Engineer: The target is flagellar assembly factor FliW from Acidobacteriota: MTPEPANPPDFTAESPDGIQVTFPKGLLGFEKLSAFLLFEPKDGYPLKFLQSTENPDVSFICIDPVTVKRDYQVPLTQEEAEALGLEAPEDALILTLVVVPENPQHMTTNLAGPIIINVRTRKGRQIILSSETYPLRCPILLQD

The starting minibinder is: QKGPILMTVKREAADLSKEEVIELILKQLPFFLRMVGLTQEEQRRNAERQNREVEKAQAAGLKNQ

Here is the predicted structure of the unmutated complex.
């Protein structure tokens, strides 16, 4: 067991590898938390870390879903795009949340619940897609 | 009423093979699990809860949150 550091990392501050992101509607199941730090450590791609700045015990591992499904696309309604202030495709960062079970070889990502972040405004929203389009538990480490 | 707007991810490493992606993930995953400041079990519980809430919202006909 590794000894605990004298002070845990401060995820409430913006760093060179991270940006502050606000989810005005929250994430499903975590609606009371709106402020997060999104960061990708050096050499962390395709993984990213989404840390609540309001509750240090709440964090998520995220992945760039195109690395799991190359043709991945998120259909947005006009209302959703306007709410996010998306004016161009390059405004959008798309991430999906990762579940790492007891055996990490079975880790999955939820392709049906993407998070869209406007990198210009730093606002994000979770979008719910139909289960017919993309699976809730898409394997990450299985080779075709 | 207009049709949906399709958002495509701008891929930074679109040329990576599946094997290369898996190798990168396996190399970095232990670091990410330590960085959460939680046990792997707590991270798993929070992620599973989120997944179930998305599934419930799909069943209720909700499109976004």
């Amino acid at each position: 067991m590794t000894p605990e550091p004298a002070n845990p990392p401060d995820f409430t501050a913006e760093s060179p590898d991270g940006i502050q992101v606000t989810f005005p509607k929250g994430l499903l199941g975590f609606e009371k938390l709106s402020a997060f730090l999104l960061f990708e450590p050096k050499d962390g791609y395709p993984l990213k870390f989404l840390q609540s700045t309001e509750n240090p015990d709440v964090s998520f591992i995220c992945i760039d879903p195109v690395t799991v499904k190359r043709d991945y696309q998120v259909p947005l309604t006009q209302e959703e795009a306007e709410a996010l202030g998306l004016e161009a495709p390059e405004d959008a960062l798309i991430l999906t949340l990762v579940v790492v079970p007891e055996n990490p070889q079975h880790m999955t990502t939820n392709l049906a619940g993407p998070i869209i972040i406007n990198v210009r405004t730093r606002k994000g929203r979770q979008i719910i897609l139909s289960s017919e389009t993309y699976p809730l538990r898409c394997p990450i480490l299985l080779q075709d | 009423q207009k049709g949906p707007i399709l958002m495509t991810v701008k891929r930074e490493a679109a040329d990576l093979s599946k094997e290369e992606v898996i190798e990168l993930i396996l190399k970095q995953l232990p670091f990410f699990l330590r960085m959460v400041g939680l046990t792997q079990e707590e991270q798993r519980r929070n992620a599973e809860r989120q997944n179930r809430e998305v599934e419930k919202a799909q069943a209720a006909g909700l499109k976004n949150q």

Analyst: All the structures and binding differences here are computational predictions rather than measurements.

Engineer: Binder A47 touches target V99, while Q65 touches target L28 and shares a backbone hydrogen bond with Q126. Would A47F with Q65W bind any differently from the starting parent?

Analyst: No, essentially no differently in the prediction, so the parent stays. F47 additionally reaches target F60, I61 and V98, and W65 spreads over target K25 to L28, Q126 and I128. Covering more surface brings no apparent benefit.

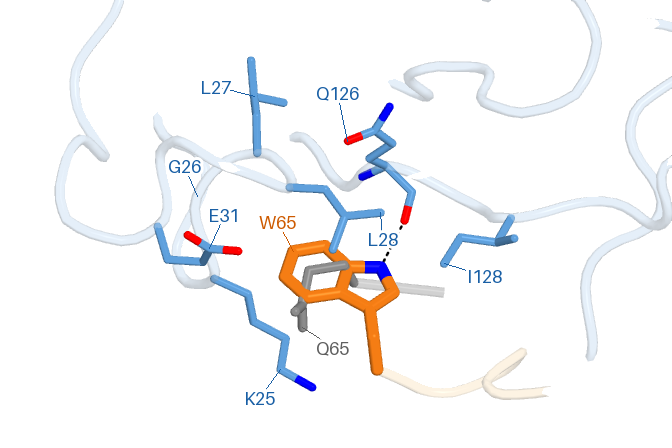
Q65W near target L28, Q126 and I128, with the old binder overlaid on the new pose, the old side chain gray, the new orange and target residues blue. In every panel, a dashed line is a polar contact in that particular model; the text counts only contacts that most of the models share.

Engineer: Binder L24 rests on target P46. Q50 lies against target F30, F60 and L97, hydrogen bonding to Q126 and the L28 backbone. Do L24F and Q50R push affinity up or down?

Analyst: Down, by prediction. The mutant has no reliable pose to inspect. A long, charged arginine may suit that hydrophobic patch poorly, but L24F could also be responsible.

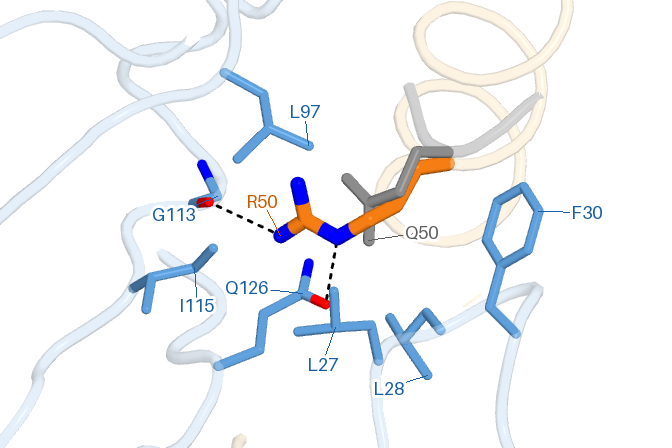
Q50R with target F30, L97 and Q126.

Engineer: Binder N64 hydrogen bonds to target E80 and touches I127. Would N64R strengthen the grip?

Analyst: No, predicted binding stays roughly where it was. R64 lies against target I128 instead, suggesting that the bond to E80 is dispensable.

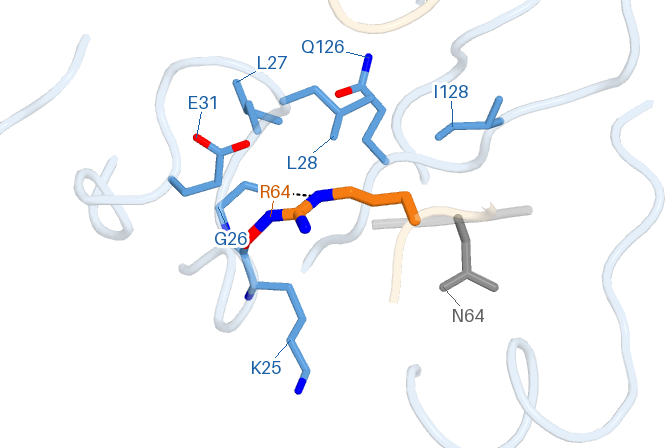
N64R with target E31, Q126 and I128.

Engineer: Binder A14, in a loop, has no consistent target contact. How should A14E rank against the parent?

Analyst: Level with it in computed binding. The glutamate only grazes target R70, probably too lightly for the opposite charges to matter.

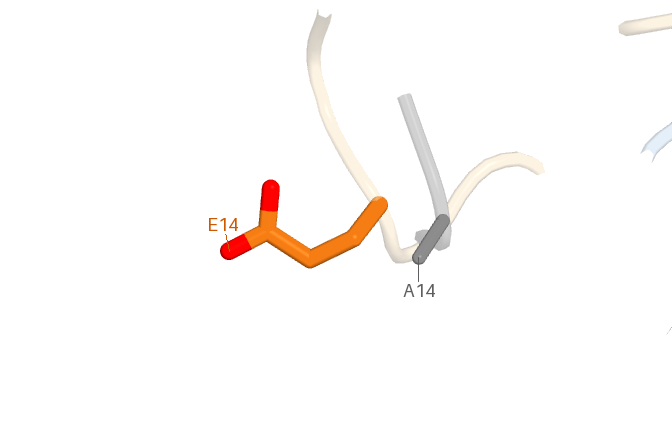
A14E, with no target residue close enough to draw.

Engineer: Binder L6, on the strand, touches target P75, and A47, on the second helix, touches target V99. Does L6F with A47G disrupt association?

Analyst: No, modelled association is unaffected. F6 contacts target Q73 as well as P75, while G47 hardly reaches target V99. Both positions seem tolerant, though opposing effects could cancel.

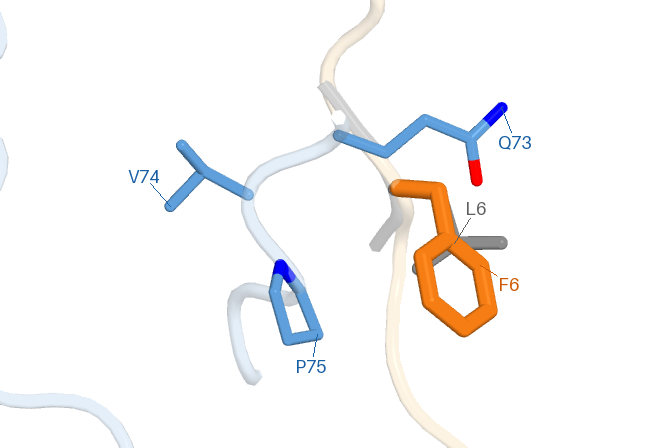
L6F beside target Q73, V74 and P75.

Engineer: Binder I5 pairs its backbone with target L76 and touches Q78. F32 sits among target P41, G44 and L47 to F49. Will the target be bound less tightly after I5Y and F32E?

Analyst: No, about equally tightly, the prediction says. Y5 merely brushes target L76 and T77, and E32 meets target P41, Y45 and F49. The pose shifts, and new contacts elsewhere may compensate for losing the phenylalanine.

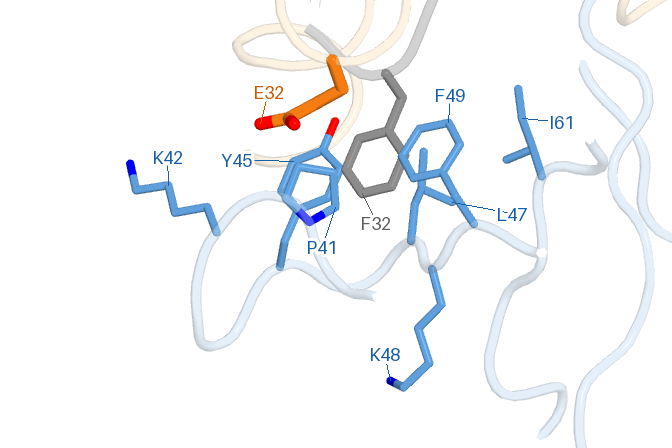
F32E with target P41, Y45 and F49.

Engineer: Binder K18 grazes target I140 and L142, and K63 shares a backbone hydrogen bond with target I128. Would K18R with K63V bind any differently?

Analyst: No appreciable difference is predicted. R18 skims target Q143, and V63 rests on target I128 and L129. Binder N64 takes over the backbone bond to I128, which may keep things even.

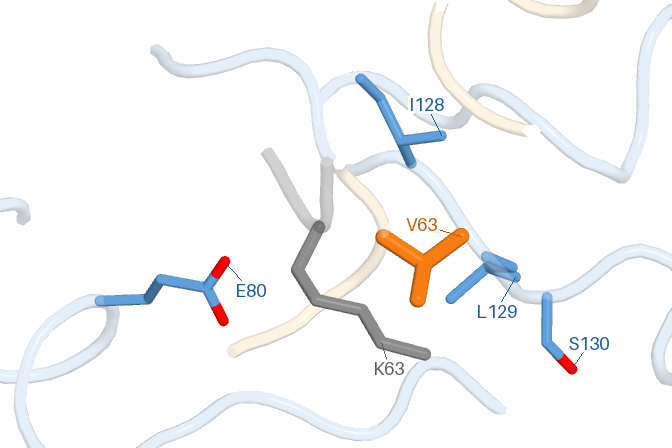
K63V near target I128 and L129.

Engineer: Binder I22 touches target L141, and Q50 has its hydrogen bonds to target L28 and Q126 beside the hydrophobic patch. Which way do I22D and Q50V move affinity?

Analyst: Up, in the prediction, and this mutant becomes the parent. D22 keeps target L141 and hydrogen bonds to the L142 backbone, while nearby binder K18 engages target I140 and L142. V50 gives up the hydrogen bonds but still contacts target F30, F60 and L97. Valine may be cheaper to bury there than a polar amide, though neither change can be credited alone.

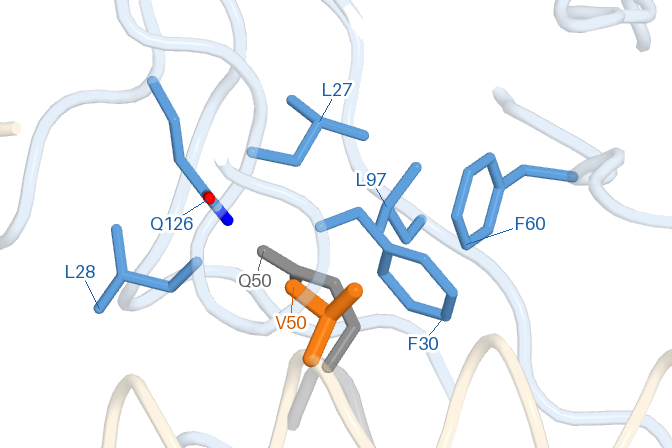
Q50V among target F30, F60 and L97.

Engineer: Binder V36, at the end of the first helix, leans on target F49. Would V36S strengthen the grip?

Analyst: Yes, it strengthens predicted binding and is carried forward. S36 still touches target F49, and binder M35 now joins it. The smaller side chain may let the helix end settle against that ring.

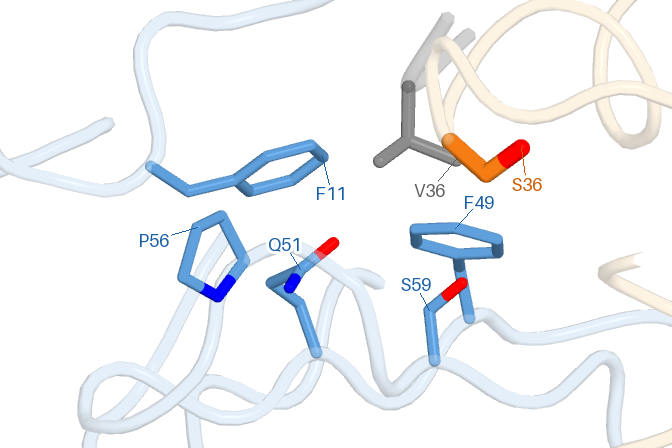
V36S near target F49, Q51 and S59.

Engineer: Binder M7 pairs its backbone with target V74 and nestles against L76, L86 and P89. L33 touches target I61 and V100. Where does M7Q with L33I rank?

Analyst: Level with the new parent in predicted binding, so neither is kept. Q7 hydrogen bonds to target Q73, and I33 scarcely reaches its old partners. Binder Q1, G3 and P4 pick up backbone bonds to the target, perhaps offsetting the lost packing.

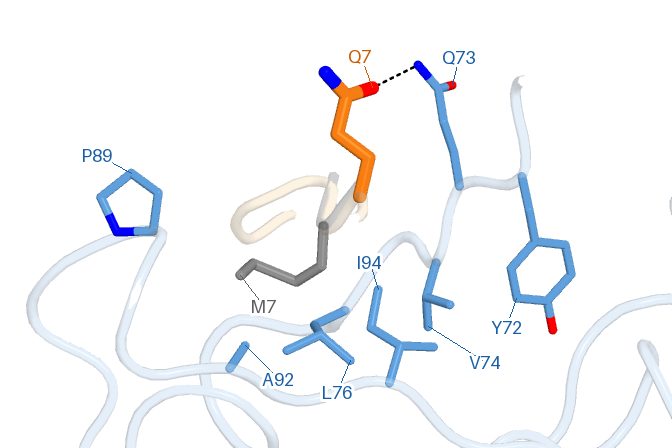
M7Q with target Q73, V74, L76 and P89.

Engineer: Binder L29 contacts target V100 and M107, while R34 just brushes target A6. Does L29E with R34N disrupt association?

Analyst: Yes, modelled association is disrupted. E29 touches target P104 instead, N34 has no stable contact, and backbone bonds to target V74 and L76 disappear. Placing a charge against hydrophobic residues is the likelier cause, although R34N may contribute.

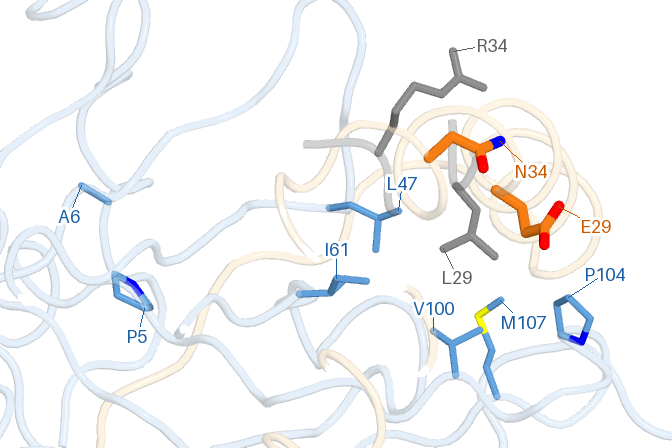
L29E and R34N with target A6, V100, P104 and M107.

Engineer: Binder E12 has no regular partner, and R44 lies along target V99 and P101. Will the target be held less tightly after E12L and R44Y?

Analyst: No, it is expected to be held equally tightly. L12 finds target Y45 and V66, and Y44 keeps the arginine's partners. The contacts don't explain why the extra packing adds nothing.

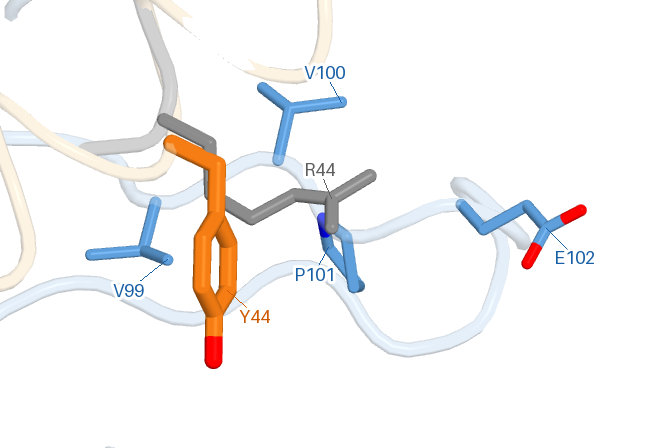
R44Y beside target V99 and P101.

Engineer: The parent still has L6 on target P75, and R44 on target V99 and P101. Would L6A with R44A bind any differently?

Analyst: Yes, more strongly by prediction, making this the parent. A44 only skims target V99 and V100. A6 touches target Q78, and backbone pairing with target L76 passes from binder I5 to A6 and M7. Less bulk may let the strand slide into a better alignment, but the two changes aren't separated.

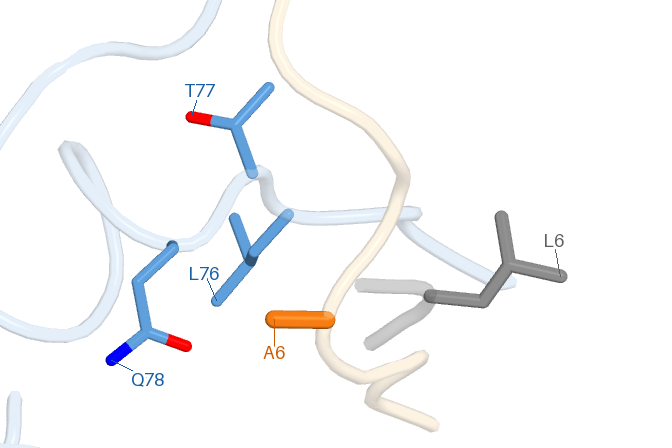
L6A near target L76, T77 and Q78, with the old binder overlaid on the new pose.

Engineer: Binder I5 now touches target P75 and L76. Q58 hydrogen bonds to the target L129 backbone and touches S131. What's your view of I5V with Q58I, affinity up or down?

Analyst: Neither direction, it seems from the prediction. V5 retains target P75, and I58 trades the hydrogen bond for packing against target I128, plausibly an even exchange.

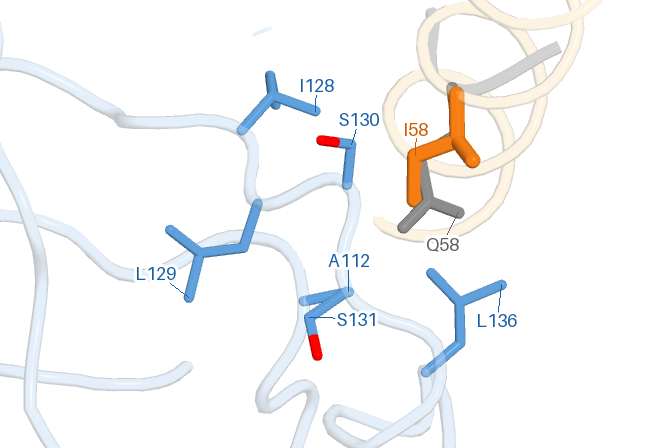
Q58I with target I128, L129 and S131.

Engineer: On the first helix, binder L29 touches target V100, and F31 touches target P41. Would L29I with F31Y tighten the grip?

Analyst: No, computed binding stays about the same. I29 reaches target L47, I61, V100 and M107, whereas Y31 has no lasting contact. A gain at one position may balance a loss at the other.

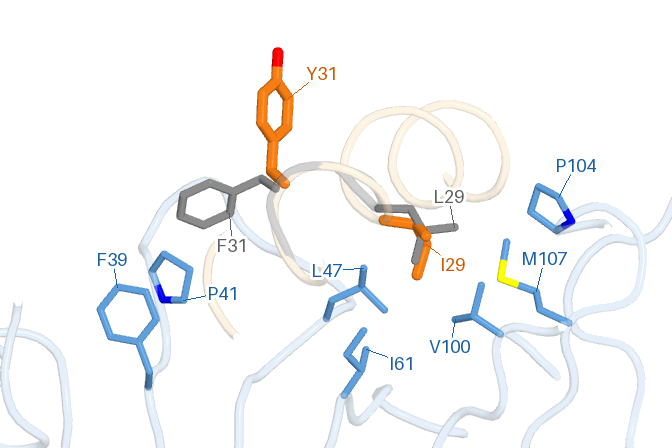
L29I and F31Y with target P41, L47, I61, V100 and M107.

Engineer: Binder Q43 rests on target I61, and Q58 still meets target L129 and S131. How should Q43L with Q58I rank?

Analyst: Level with the parent, as modelled. L43 moves to target S59, and I58 again finds target I128. This adds to the impression that the hydrogen bond from binder Q58 is replaceable.

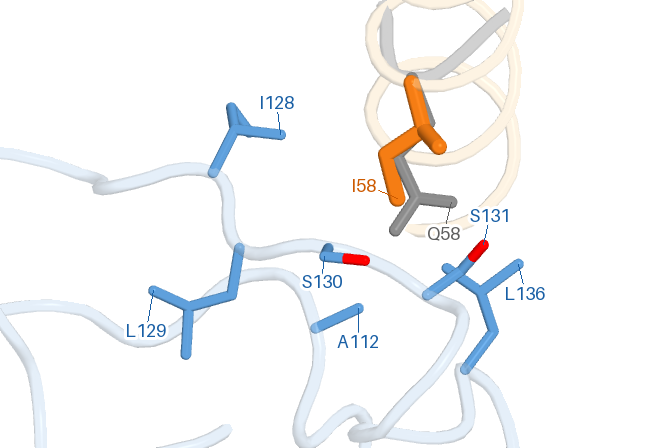
Q58I near target A112, I128 and L136.

Engineer: Binder M35 lies against target F39 and F49, and L38 against target D57. Does M35L with L38F disrupt association?

Analyst: Yes, the predicted association is weaker. Both residues keep the same partners, so the contacts don't explain the loss. Flexible methionine may fit those rings better, or phenylalanine may sit awkwardly beside the aspartate.

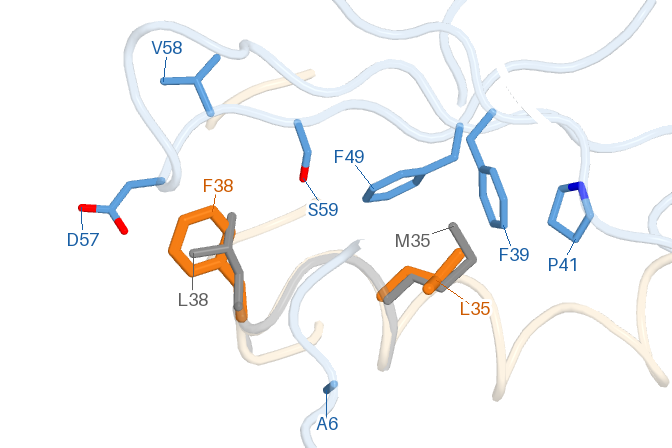
M35L and L38F with target F39, F49 and D57.

Engineer: Binder R11 hydrogen bonds to the backbone of target E90 and A92 and touches I94, while E12 grazes target V66. Will binding be less tight after R11W and E12F?

Analyst: Yes, less tight in the prediction. W11 and F12 move to target Y45 and P46, and binder A6 loses its backbone bond to target L76. Since an earlier mutant tolerates leucine at position 12, losing the arginine anchor is the likelier cause, though F12 may share the blame.

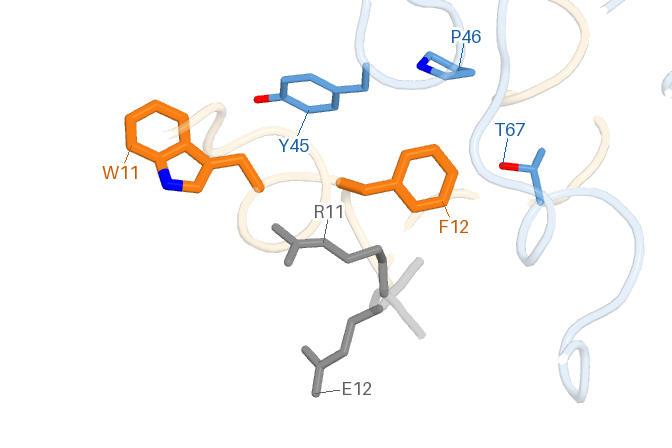
R11W and E12F near target Y45, P46 and T67, with the old binder overlaid on the new pose.

Engineer: Which design ranks best overall?

Analyst: The one carrying L6A, I22D, V36S, R44A and Q50V, which ranks far above the start in predicted binding and has a confidently modelled interface. Its sequence is: QKGPIAMTVKREAADLSKEEVDELILKQLPFFLRMSGLTQEEQARNAERVNREVEKAQAAGLKNQ

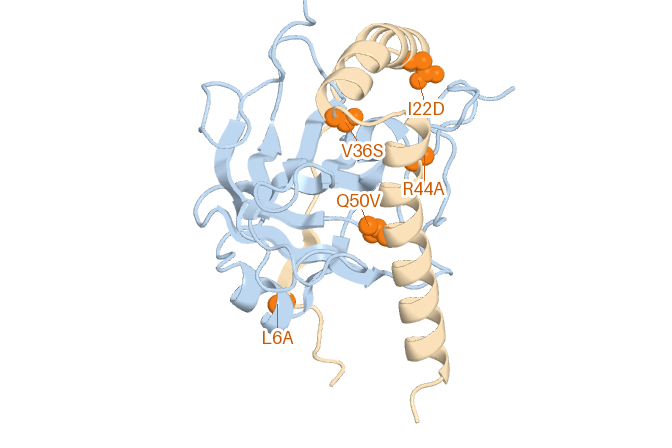
The whole final complex, with the target pale blue, the binder pale orange and side chains that differ from the start as orange spheres.

Engineer: What does this target want from a binder?

Analyst: The predictions favor a strand pairing with the backbone of target V74 and L76, with a small residue at binder position 6 and hydrophobic M7 and V9. Just beyond it, R11 ties the loop to target E90 and A92.

On the first helix, they favor hydrophobic side chains at 25, 29 and 35, facing target P46, M107, V100, F39 and F49. Binder F32 packs broadly, though a shifted pose can do without it. Aspartate at 22 can bond to the target L142 backbone, and small serine at 36 is the only gain isolated to a single change. On the second helix, the favored design puts compact, nonpolar V50 against target F30, F60 and L97, and needs no long side chain at 44.

They disfavor the mutants with a charge at 29 or 50, aromatics at 11 and 12, or M35L with L38F, though each warning rests on paired changes. Adding bulk simply to touch more of the target brings no predicted gain.